One arginine stands out on this target: long, positively charged, and set on a helix with an acidic residue one turn further along. The target is a Fic family protein from Gammaproteobacteria, possibly just one domain of it, and the binder is an antibody Fv, made of a heavy and a light variable domain. Every structure and binding effect described here is computed, not measured in a laboratory.

Target sequence: MSFVLAKTRFYEVYGDQLNDRQARIVSRVFAEGRKGFEDGITTRKYEAITKCPNRTASRDLSDLIAKGIIIPLPDGGRTTRYELTMVEPALPGLMRK
Starting antibody, heavy and light: VH: QVQLVQSGAEMKKPGSSVKVSCKASGGSFSSHKTDWVRQAPGQGLEWMGGIIPLIGTAKYAEKFQGRLTITADRATNTAYMELSSLRFEDTAIYYCARLGSSGKTGEYTWYWGQGTLVTVSS VL: DIVMTQSPLSLPVTPGEPASISCRSNQSLDPDLISPLLNWYLQRPGQSPQVLIYFASNRQPGVPDRFSGSGSGTDFTLKISRVEAEDVGVYYCMQLYYKPYTFGPGTKVDIK

Predicted starting complex, target first:
């Protein structure tokens, strides 16, 4: 499945739910490609990319979790990291719903 | 403003099924998660499952897996839940609820339907 | 599943006096120091639940400022600075970190 199709589907499903800061972090993860997804999102990375205070980053991230847009990565260290939810492409004949 | 309107009360016999509708008006429907929560008489609230209509795949609490089907009709902005093999303990008020934050505004709002009483009796 | 508990389960109050409700989870609701995914709802008699506080401490627009929420990790508190007659009902906390979302058992607030 191509990365372009996954990106297009992601924005189709979630794009209108993102504020400007959230859209910026999402754009950066897609621009970084496989490494961006593997590295994940932390509160620190969110602050650095969006240039917002910690309390804003914390609230924005909790909003994304509540919406199901990001999910925890498997524990590989002490800091929880989050990845974008990959949305299955709506391909004819391969997707039941 | 987002408004959730549910179908009317149902009287059902054990072993049958019930389908409850939740019609959304105002705001976007297809990209927003609709959840189902129930409350048995004199009891607390219990999350059952939810769906994002554009994704089309529902998530279910394990307790309801196999008996509960959640669907959405994007043409009518309506979510549905269907609970099969009804038992007496399924008597409850069933609510739909929607996390209604608009990312553009940054405000968080939650909307609940008015509830649908389902009574299971002989 | 994440287990939520509340204390007290029943809270008789006198109008004008403060009230406090505790909620506890068996897992942290704010890993990586995010805002805790913990909401507070009020269900008035005969009504649907309504959100009072989202993400532990943020007051929903339209909710009076006598309601406040605090806490982090596993321990959370809802406070009413001066209880009014309209505050009667059952208060629920709810976690939204992992599915299934789970509610506390509720705290019934009644006038003495």
């Amino acid at each position: 499945m191509s990365f372009v199709l996954a990106k297009t589907r992601f924005y189709e499903v979630y794009g209108d739910q993102l504020n400007d800061r959230q859209a910026r972090i999402v754009s950066r993860v897609f621009a970084e490609g496989r490494k961006g997804f593997e590295d994940g999102i932390t509160t620190r990375k969110y602050e650095a990319i969006t240039k917002c205070p910690n309390r804003t980053a914390s609230r924005d991230l909790s909003d994304l979790i509540a919406k199901g847009i990001i999910i925890p990565l498997p524990d590989g260290g002490r800091t929880t990291r989050y990845e974008l939810t990959m949305v299955e492409p709506a391909l004819p004949g391969l997707m039941r719903k | 403003q987002v408004q959730l309107v549910q179908s009317g009360a149902e009287m059902k016999k054990p072993g049958s099924s019930v389908k409850v509708s939740c019609k959304a008006s105002g705001g976007s429907f297809s990209s927003h998660k609709t959840d189902w929560v129930r409350q048995a008489p004199g009891q607390g609230l219990e999350w059952m499952g939810g769906i994002i209509p554009l994704i089309g795949t529902a998530k279910y609490a394990e307790k309801f897996q196999g008996r509960l089907t959640i669907t959405a009709d994007r043409a009518t902005n309506t979510a549905y839940m269907e609970l099969s093999s009804l038992r007496f303990e399924d008597t409850a008020i069933y609510y739909c609820a929607r996390l209604g934050s608009s990312g553009k505004t940054g405000e968080y709002t939650w909307y609940w339907g008015q509830g649908t009483l389902v009574t299971v009796s002989s | 599943d994440i287990v939520m508990t509340q204390s007290p389960l029943s809270l008789p109050v006198t109008p004008g006096e403060p009230a406090s409700i505790s909620c506890r989870s068996n897992q942290s609701l704010d890993p990586d120091l995010i805002s805790p995914l913990l909401n507070w709802y009020l269900q008035r008699p005969g009504q649907s639940p309504q959100v009072l506080i989202y993400f532990a401490s943020n007051r929903q627009p339209g909710v009076p400022d006598r309601f406040s929420g605090s806490g982090s990790g596993t321990d959370f508190t809802l406070k009413i600075s001066r209880v009014e007659a309209e505050d009667v009902g059952v208060y629920y906390c709810m976690q939204l970190y992992y599915k299934p979302y789970t509610f506390g058992p509720g705290t019934k607030v009644d006038i003495k």

That arginine is the target's R59. In the starting design, heavy Y108 packs on it and on the target's D63, while light S35 hydrogen-bonds to its backbone. The light chain also covers neighboring helix residues and reaches the target's P72 and Y82, while the heavy chain works mainly around the target's R9, V13, Q17 and K67. Residues are counted sequentially along each chain, so they won't match standard antibody numbering. Each mutant is built on the best design so far, the current lead.

Is a mutant with heavy S28T/K104S/Y108D and light Y97R likely to strengthen binding? In CDR-H1, heavy S28 has no steady contact. In CDR-H3, heavy K104 only grazes the target's D16 and L18, while heavy Y108 packs on R59 and D63. In CDR-L3, light Y97 packs on the target's I65 and P72. No: predicted binding is much weaker, and the current lead stays. The model finds no placement it can trust, so there are no new contacts to read. Light Y97R may contribute, since it brings charge to a greasy patch, but four mutations arrived together.

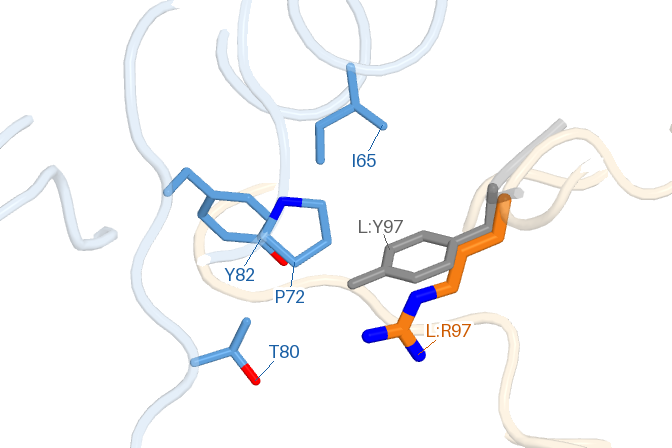
Close-up of light Y97R laid onto the earlier design's pose, with the old side chain gray, the new one orange, and the target's I65, P72, T80 and Y82 blue. Throughout, dashed lines are the polar contacts of just the one model drawn; a bond that most other predictions lack is treated as absent in the text.

Next, compare a mutant carrying heavy S31G/G100S and light D30A/S35Y with the current lead: which should bind more tightly? Heavy S31 (CDR-H1) makes a backbone hydrogen bond to the target's Q17. Heavy G100 (CDR-H3) and light D30 (CDR-L1) touch nothing steadily. Light S35, also in CDR-L1, hydrogen-bonds to S58, S62 and the backbone of R59. The mutant, by prediction, so all four mutations carry forward. Light Y35 now packs on the target's R55, S58 and R59 while keeping backbone bonds to S58 and S62. Heavy G31 keeps its bond to Q17, and light D32 gains one to Y82. Tyrosine's larger aromatic surface is a likely part of the gain, though no single mutation is isolated.

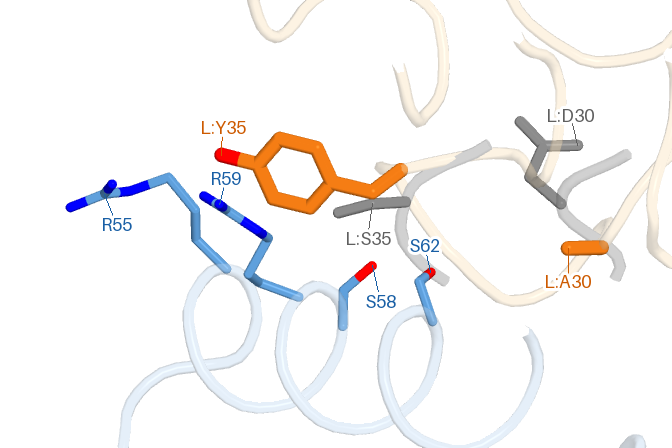
Close-up of light S35Y and D30A, with the target's R55, S58, R59 and S62.

How do heavy H32Q/I55N and light I34F/Y35V, combined, change affinity for the target? Heavy H32 (CDR-H1) packs on the target's Q17, and heavy I55 (CDR-H2) on V13 and V87. In CDR-L1, light I34 packs on R55 and makes a backbone bond to S58, next to the Y35 contacts just described. The mutant probably lowers it, so the current lead stays. Heavy Q32 merely brushes Q17, heavy N55 keeps V87 but loses V13, and light F34 no longer packs on R55. Light V35 packs on R59 and S62 but gives up R55 and S58. Valine's smaller surface is one plausible reason.

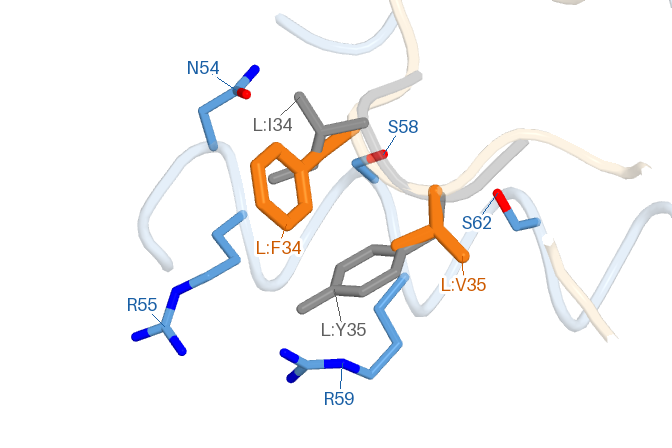
Close-up of light Y35V and I34F, with the target's N54, R55, S58, R59 and S62.

Is binding impaired by heavy S28T/G103A together with light I34G/Y97R? Heavy S28 is still without a steady contact, and heavy G103 (CDR-H3) skims the target's D16, Q17, L18 and N19. Light I34 packs on R55 and bonds to S58 through its backbone. Light Y97 now packs on I65, P72 and Y82 and hydrogen-bonds to Y82. Yes, severely impaired by prediction, and the current lead is unchanged. No dependable pose emerges. Glycine has no side chain with which to replace isoleucine's packing, which may be part of the loss.

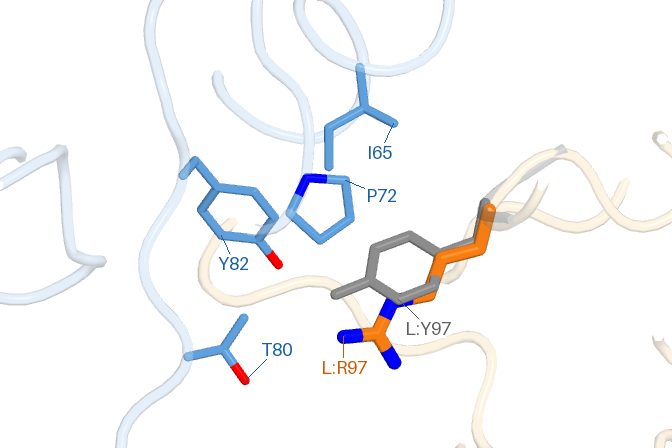
Close-up of light Y97R laid onto the earlier design's pose, with the target's I65, P72, T80 and Y82.

Is a mutant with heavy S102P and light D32I/F55Y/N58H likely to strengthen binding? Heavy S102 (CDR-H3) lies loosely near the target's D16. Light D32 (CDR-L1) packs on T80 and Y82 and hydrogen-bonds to Y82. In CDR-L2, light F55 packs on S62, D63 and A66, and light N58 hydrogen-bonds to R59. No, it is expected to weaken binding greatly, and the current lead holds. The model can't place this complex reliably. Isoleucine can't make the hydrogen bond that aspartate offers Y82, a possible factor among four.

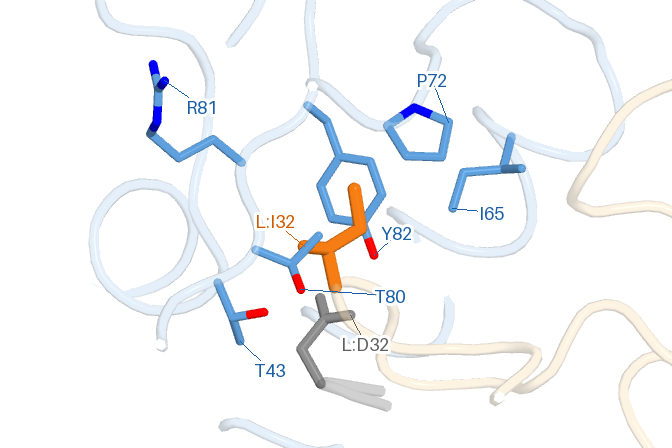
Close-up of light D32I laid onto the earlier design's pose, with the target's T43, I65, P72, T80, R81 and Y82.

Set a mutant with light D32S/L37M/F55W/Y97L against the current lead: which should hold the target more tightly? Light L37 (CDR-L1) packs on the target's S62, I65 and A66. Light D32, F55 and Y97 have the contacts already described, to T80 and Y82, to S62, D63 and A66, and to I65, P72 and Y82. The current lead, by a wide predicted margin, so it stays. Again there is no trustworthy pose to inspect. Leucine lacks both the ring and the hydroxyl of Y97, which may matter here, but the other three changes can't be ruled out.

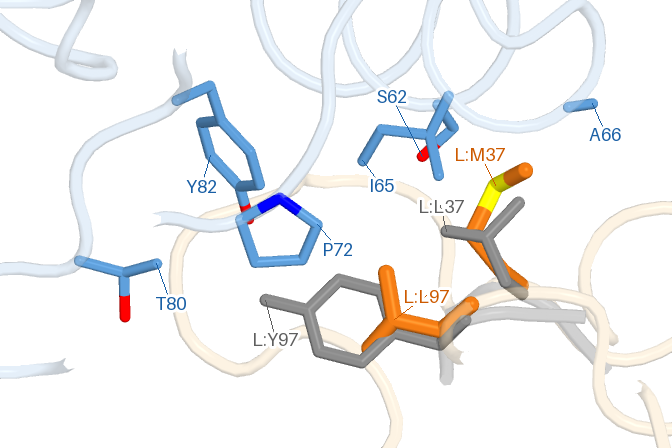
Close-up of light Y97L and L37M laid onto the earlier design's pose, with the target's S62, I65, A66, P72, T80 and Y82.

How do heavy I52A/L99I and light Y35F/F55Y change affinity as a group? Heavy I52 (CDR-H2) packs on the target's Y14, and heavy L99 (CDR-H3) on K67. Light Y35 packs on R55, S58 and R59 with backbone bonds to S58 and S62, and light F55 covers S62, D63 and A66. They probably lower it, and the current lead stays. Heavy A52 barely reaches Y14, while heavy I99 still packs on K67. Light F35 keeps its packing but loses the backbone bond to S58, and light Y55 gains a hydrogen bond to D63. Heavy L54 also lets go of R9 and E12. Alanine's smaller side chain may explain some of the loss.

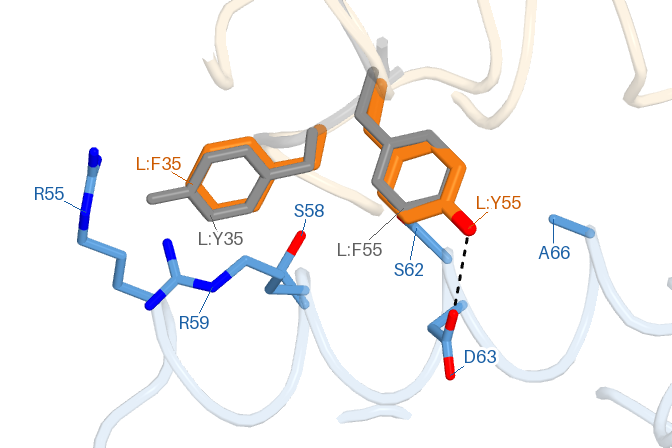
Close-up of light Y35F and F55Y, with the target's R55, S58, R59, S62, D63 and A66.

Is binding impaired by heavy G31E with light P31L/Y35E/Y97F? Heavy G31 makes its backbone bond to the target's Q17, and light P31 (CDR-L1) only skirts T80. Light Y35 packs around R59, and light Y97 packs on I65, P72 and Y82 with a hydrogen bond to Y82. Yes, impaired by prediction, so the current lead stays. The pose shifts, and heavy E31 touches nothing steadily. Light E35 forms a salt bridge with R59 but no longer packs on R55 or S58. Light F97 keeps its packing without the hydrogen bond. The new salt bridge apparently doesn't make up for what is lost elsewhere.

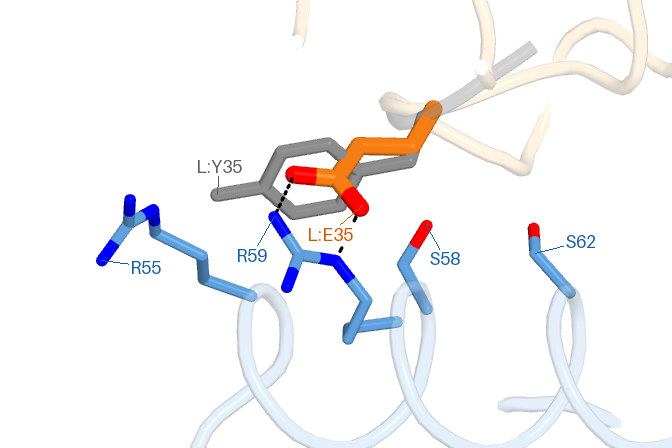
Close-up of light Y35E, with the target's R55, S58, R59 and S62.

Is a mutant with heavy L54M/Y108T and light I34G/Y97R likely to strengthen binding? Heavy L54 (CDR-H2) makes a backbone bond to the target's R9 and packs on E12 and V13. Heavy Y108 packs on and hydrogen-bonds to D63. Light I34 and Y97 sit against R55 and S58, and against I65, P72 and Y82. No, predicted binding drops sharply, and the current lead remains. The modelled complex has no reliable arrangement. Light I34G and Y97R also appeared together in an earlier mutant that fared as badly, which casts suspicion on the pair without proving it.

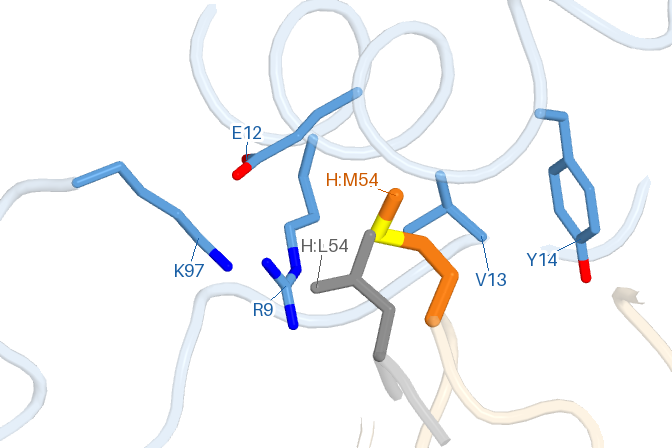
Close-up of heavy L54M laid onto the earlier design's pose, with the target's R9, E12, V13, Y14 and K97.

Compare a mutant with heavy L54I and light D32G/L33V/L96K with the current lead: which is the tighter predicted binder? Heavy L54 holds R9, E12 and V13, and light D32 holds T80 and Y82. Light L33 (CDR-L1) packs on the target's S58, L61 and S62, and light L96 (CDR-L3) on A66. The current lead is, by a large margin, and it stays. No pose can be trusted for the mutant. Lysine would put a charge where leucine packs on an alanine, a plausible but unisolated cost.

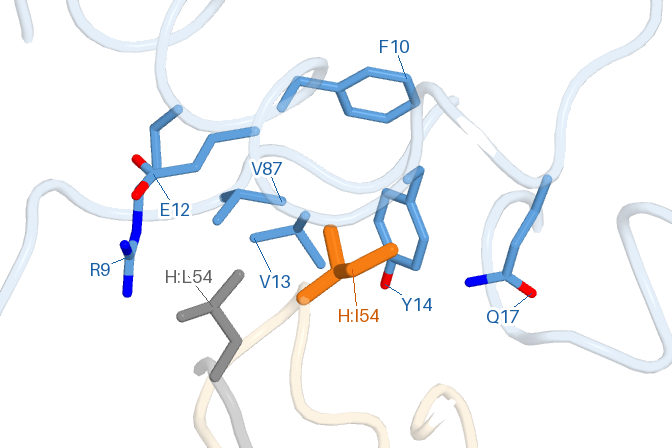
Close-up of heavy L54I laid onto the earlier design's pose, with the target's R9, F10, E12, V13, Y14, Q17 and V87.

How does pairing heavy K33R with light Y101A change affinity? Heavy K33 (CDR-H1) only grazes the target's A66, and light Y101 (CDR-L3) makes no steady contact. The pair probably raises it, so both mutations join the current lead. The contacts don't explain why: neither new residue touches the target steadily, and light I34 even loses its backbone bond to S58.

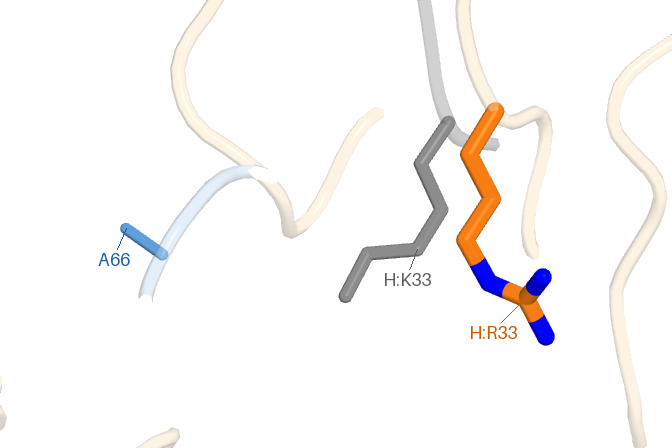
Close-up of heavy K33R, with the target's A66.

Is binding impaired by heavy S101W/G103W/Y108E with light F55I? All three heavy residues are in CDR-H3: S101 hydrogen-bonds to the target's K67, G103 hovers near Q17 and K67, and Y108 lightly touches R59 and D63. Light F55 packs on S62, D63 and A66. Yes, badly impaired by prediction, and the current lead stands. The model offers no convincing pose. Two tryptophans replacing a serine and a glycine may simply be too bulky for this spot.

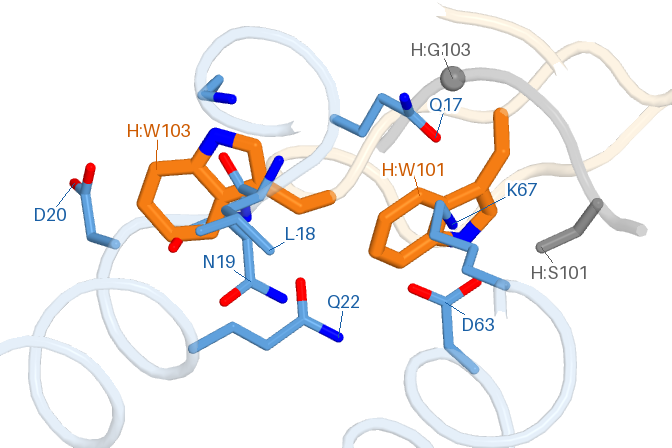
Close-up of heavy G103W and S101W laid onto the earlier design's pose, with the target's G15, Q17, L18, N19, D20, Q22, D63 and K67.

Is a mutant with heavy G31S/G103A/K104S/Y108D likely to strengthen binding? Heavy G31 has its backbone bond to the target's Q17, heavy K104 now packs on L18, and heavy G103 and Y108 have only the light contacts just described. No, it probably weakens binding, and the current lead stays. Heavy S31 adds packing on V13 and heavy A103 packs on Q17, but heavy S104 and D108 touch nothing steadily, and heavy S101 loses K67. Serine is much shorter than lysine, which likely accounts for the lost L18 contact.

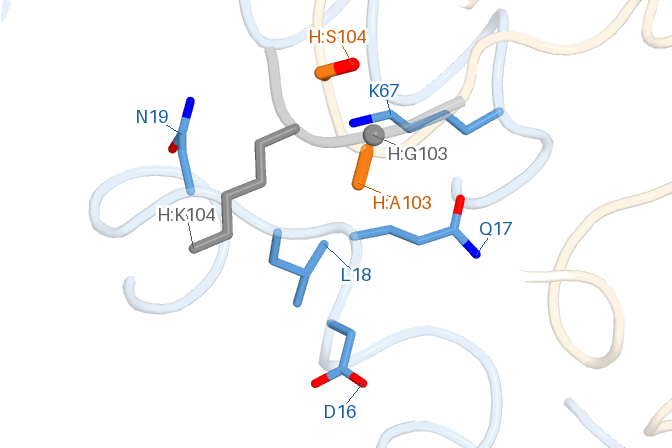
Close-up of heavy G103A and K104S, with the target's D16, Q17, L18, N19 and K67.

Which should bind more tightly, a mutant with heavy H32F and light Y97P or the current lead? Heavy H32 packs on the target's Q17, while light Y97 packs on I65, P72 and Y82 and hydrogen-bonds to Y82. The current lead, by a large predicted margin, so it stays. Heavy F32 still packs on Q17, but light P97 keeps only P72. Heavy G31 also loses its bond to Q17. Proline has neither tyrosine's ring nor its hydroxyl, a likely reason for the lost light-chain contacts.

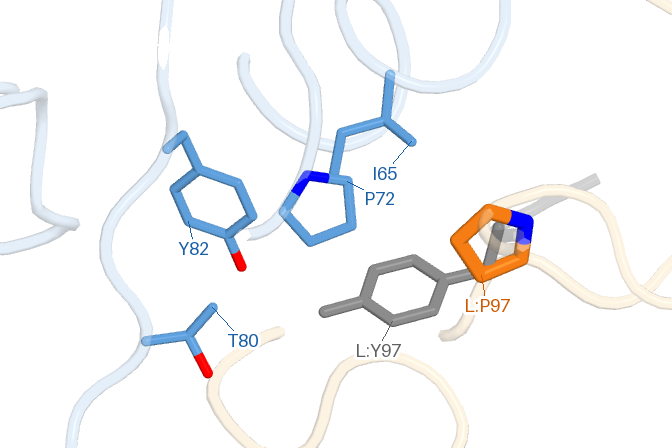
Close-up of light Y97P, with the target's I65, P72, T80 and Y82.

How do heavy Y108S and light A30G/L37P/F55L together change affinity? Heavy Y108 lightly touches the target's R59 and D63, and light A30 touches nothing steadily. Light L37 packs on S62, I65 and A66, and light F55 on S62, D63 and A66. They probably raise it, and all four mutations carry forward. Yet heavy S108 makes no steady contact, light P37 keeps only I65, and light L55 keeps S62 and D63. Light I34 and Y35 regain backbone bonds to S58, which may help, but the contacts don't clearly explain the gain.

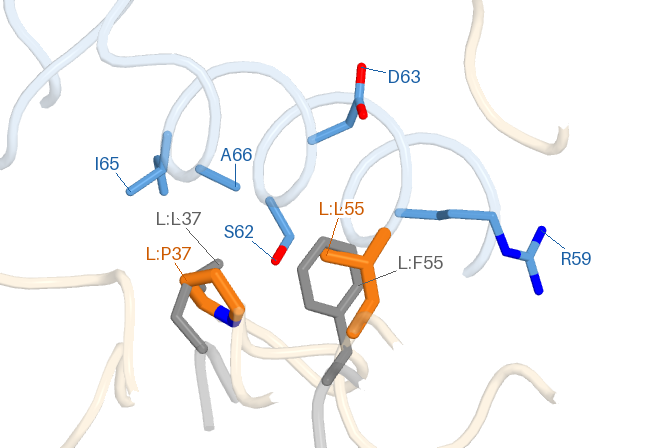
Close-up of light F55L and L37P, with the target's R59, S62, D63, I65 and A66.

Is binding impaired by heavy S102T with light L33I/P36S/N58Y? Heavy S102 sits loosely by the target's Q17, light L33 packs on S58, light P36 (CDR-L1) just reaches S62, and light N58 hydrogen-bonds to R59. Yes, strongly impaired by prediction, and the current lead stays. The complex can't be modelled with confidence. Tyrosine is far bulkier than asparagine and may disturb the contact with R59, though this mutant can't single it out.

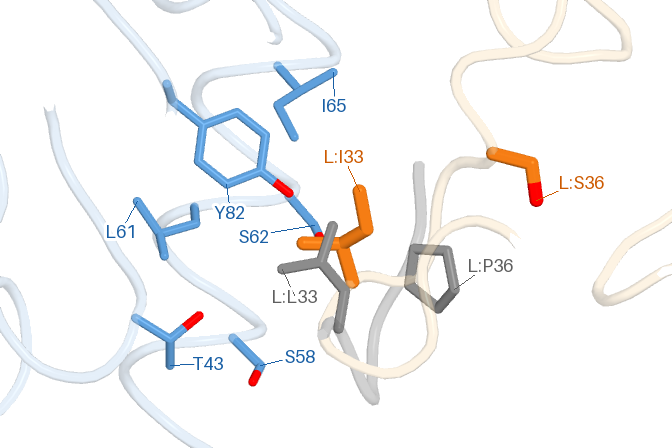
Close-up of light L33I and P36S laid onto the earlier design's pose, with the target's T43, S58, L61, S62, I65 and Y82.

Is a mutant with heavy L54M/S100T/G103L/T105V likely to strengthen binding? Heavy L54 still holds R9, E12 and V13. In CDR-H3, heavy S100 now packs on the target's A66 and K67, and heavy G103 makes a backbone bond to K67. Heavy T105 hydrogen-bonds to Q22 and D63 and packs on R59 and D63. No, predicted binding is far weaker, and the current lead stays. The pose shifts. Heavy M54 keeps only V13, heavy T100 holds its contacts, heavy L103 packs on R59, D60 and D63, and heavy V105 touches nothing steadily. Valine's nonpolar side chain can't replace threonine's hydrogen bonds, a likely part of the loss.

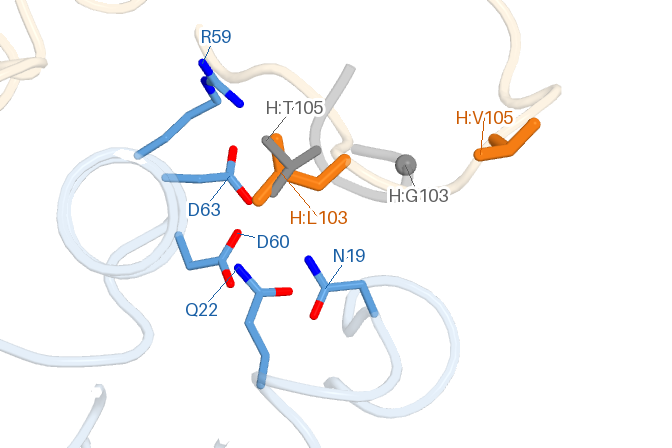
Close-up of heavy G103L and T105V, with the old binder laid onto the new pose and the target's N19, Q22, R59, D60 and D63 shown.

Compare a mutant with heavy I55F/S101P and light N58D/Y97L with the current lead: which is predicted to bind more tightly? Heavy I55 packs on the target's V13 and V87, and heavy S101 loosely touches Q17, D63 and K67. Light N58 hydrogen-bonds to R59, and light Y97 holds I65, P72 and Y82. The current lead does, and it stays. Heavy F55 keeps both valines, heavy P101 packs on A66 and K67, and light D58 forms a salt bridge with R59. Light L97, however, loses Y82 entirely. Leucine has no hydroxyl for that hydrogen bond, which may outweigh the gains.

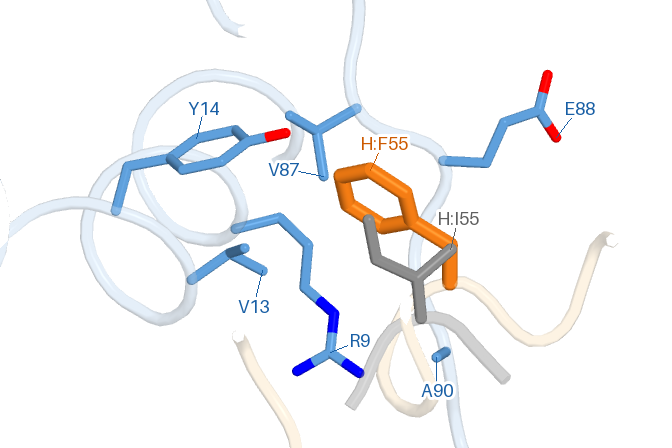
Close-up of heavy I55F, with the target's R9, V13, Y14, V87, E88 and A90.

The best design overall is therefore the lead that took on heavy Y108S and light A30G/L37P/F55L. It differs from the start by heavy S31G/K33R/G100S/Y108S and light D30G/S35Y/L37P/F55L/Y101A, and it is predicted to bind far more tightly, with a confidently modelled interface. Whether it binds in reality is untested.

Final antibody, heavy and light: VH: QVQLVQSGAEMKKPGSSVKVSCKASGGSFSGHRTDWVRQAPGQGLEWMGGIIPLIGTAKYAEKFQGRLTITADRATNTAYMELSSLRFEDTAIYYCARLSSSGKTGESTWYWGQGTLVTVSS VL: DIVMTQSPLSLPVTPGEPASISCRSNQSLGPDLIYPPLNWYLQRPGQSPQVLIYLASNRQPGVPDRFSGSGSGTDFTLKISRVEAEDVGVYYCMQLYYKPATFGPGTKVDIK

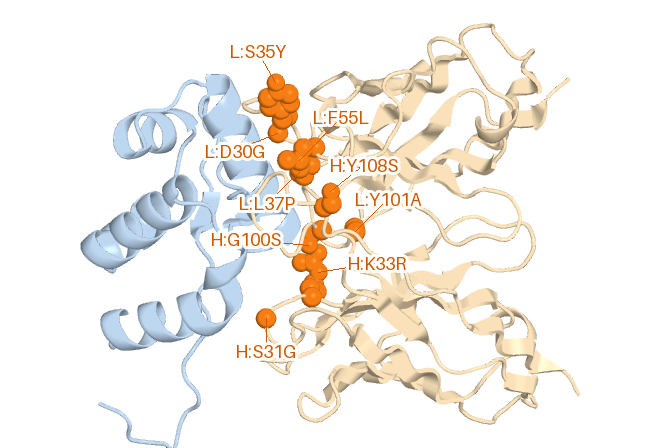
The whole final complex, with the target pale blue, the binder pale orange, and the side chains that differ from the start as orange spheres.

So what does this target want from a binder? On the light chain, the predictions favor tyrosine at 97, where ring and hydroxyl meet the target's I65, P72 and Y82. Every mutant with arginine, leucine, phenylalanine or proline there fared worse, though always with other changes. Tyrosine is also favored at light 35, against R55 and R59; mutants with valine, phenylalanine or glutamate fell behind. Keep aspartate at light 32 for Y82 and asparagine at light 58 for R59. Light 55 is less clear: leucine came in with a gain, while mutants with tyrosine, tryptophan or isoleucine lost ground.

On the heavy chain, keep leucine at 54 for R9, E12 and V13, since mutants with methionine or isoleucine did much worse. Threonine at 105 suits the polar and charged patch of Q22, R59 and D63, and lysine at 104 reaches L18. Glycine is the favored choice at 31 and 103. Heavy 108 tolerates a small serine, but no mutant with aspartate, glutamate or threonine there improved.

Above all, avoid charge against the greasy patch at I65 and P72, and bulk in the heavy loop near K67. Don't count on a new salt bridge to R59 either: both mutants that gained one were still predicted to bind less well. Because nearly every mutation came in company, treat these as leanings, not rules.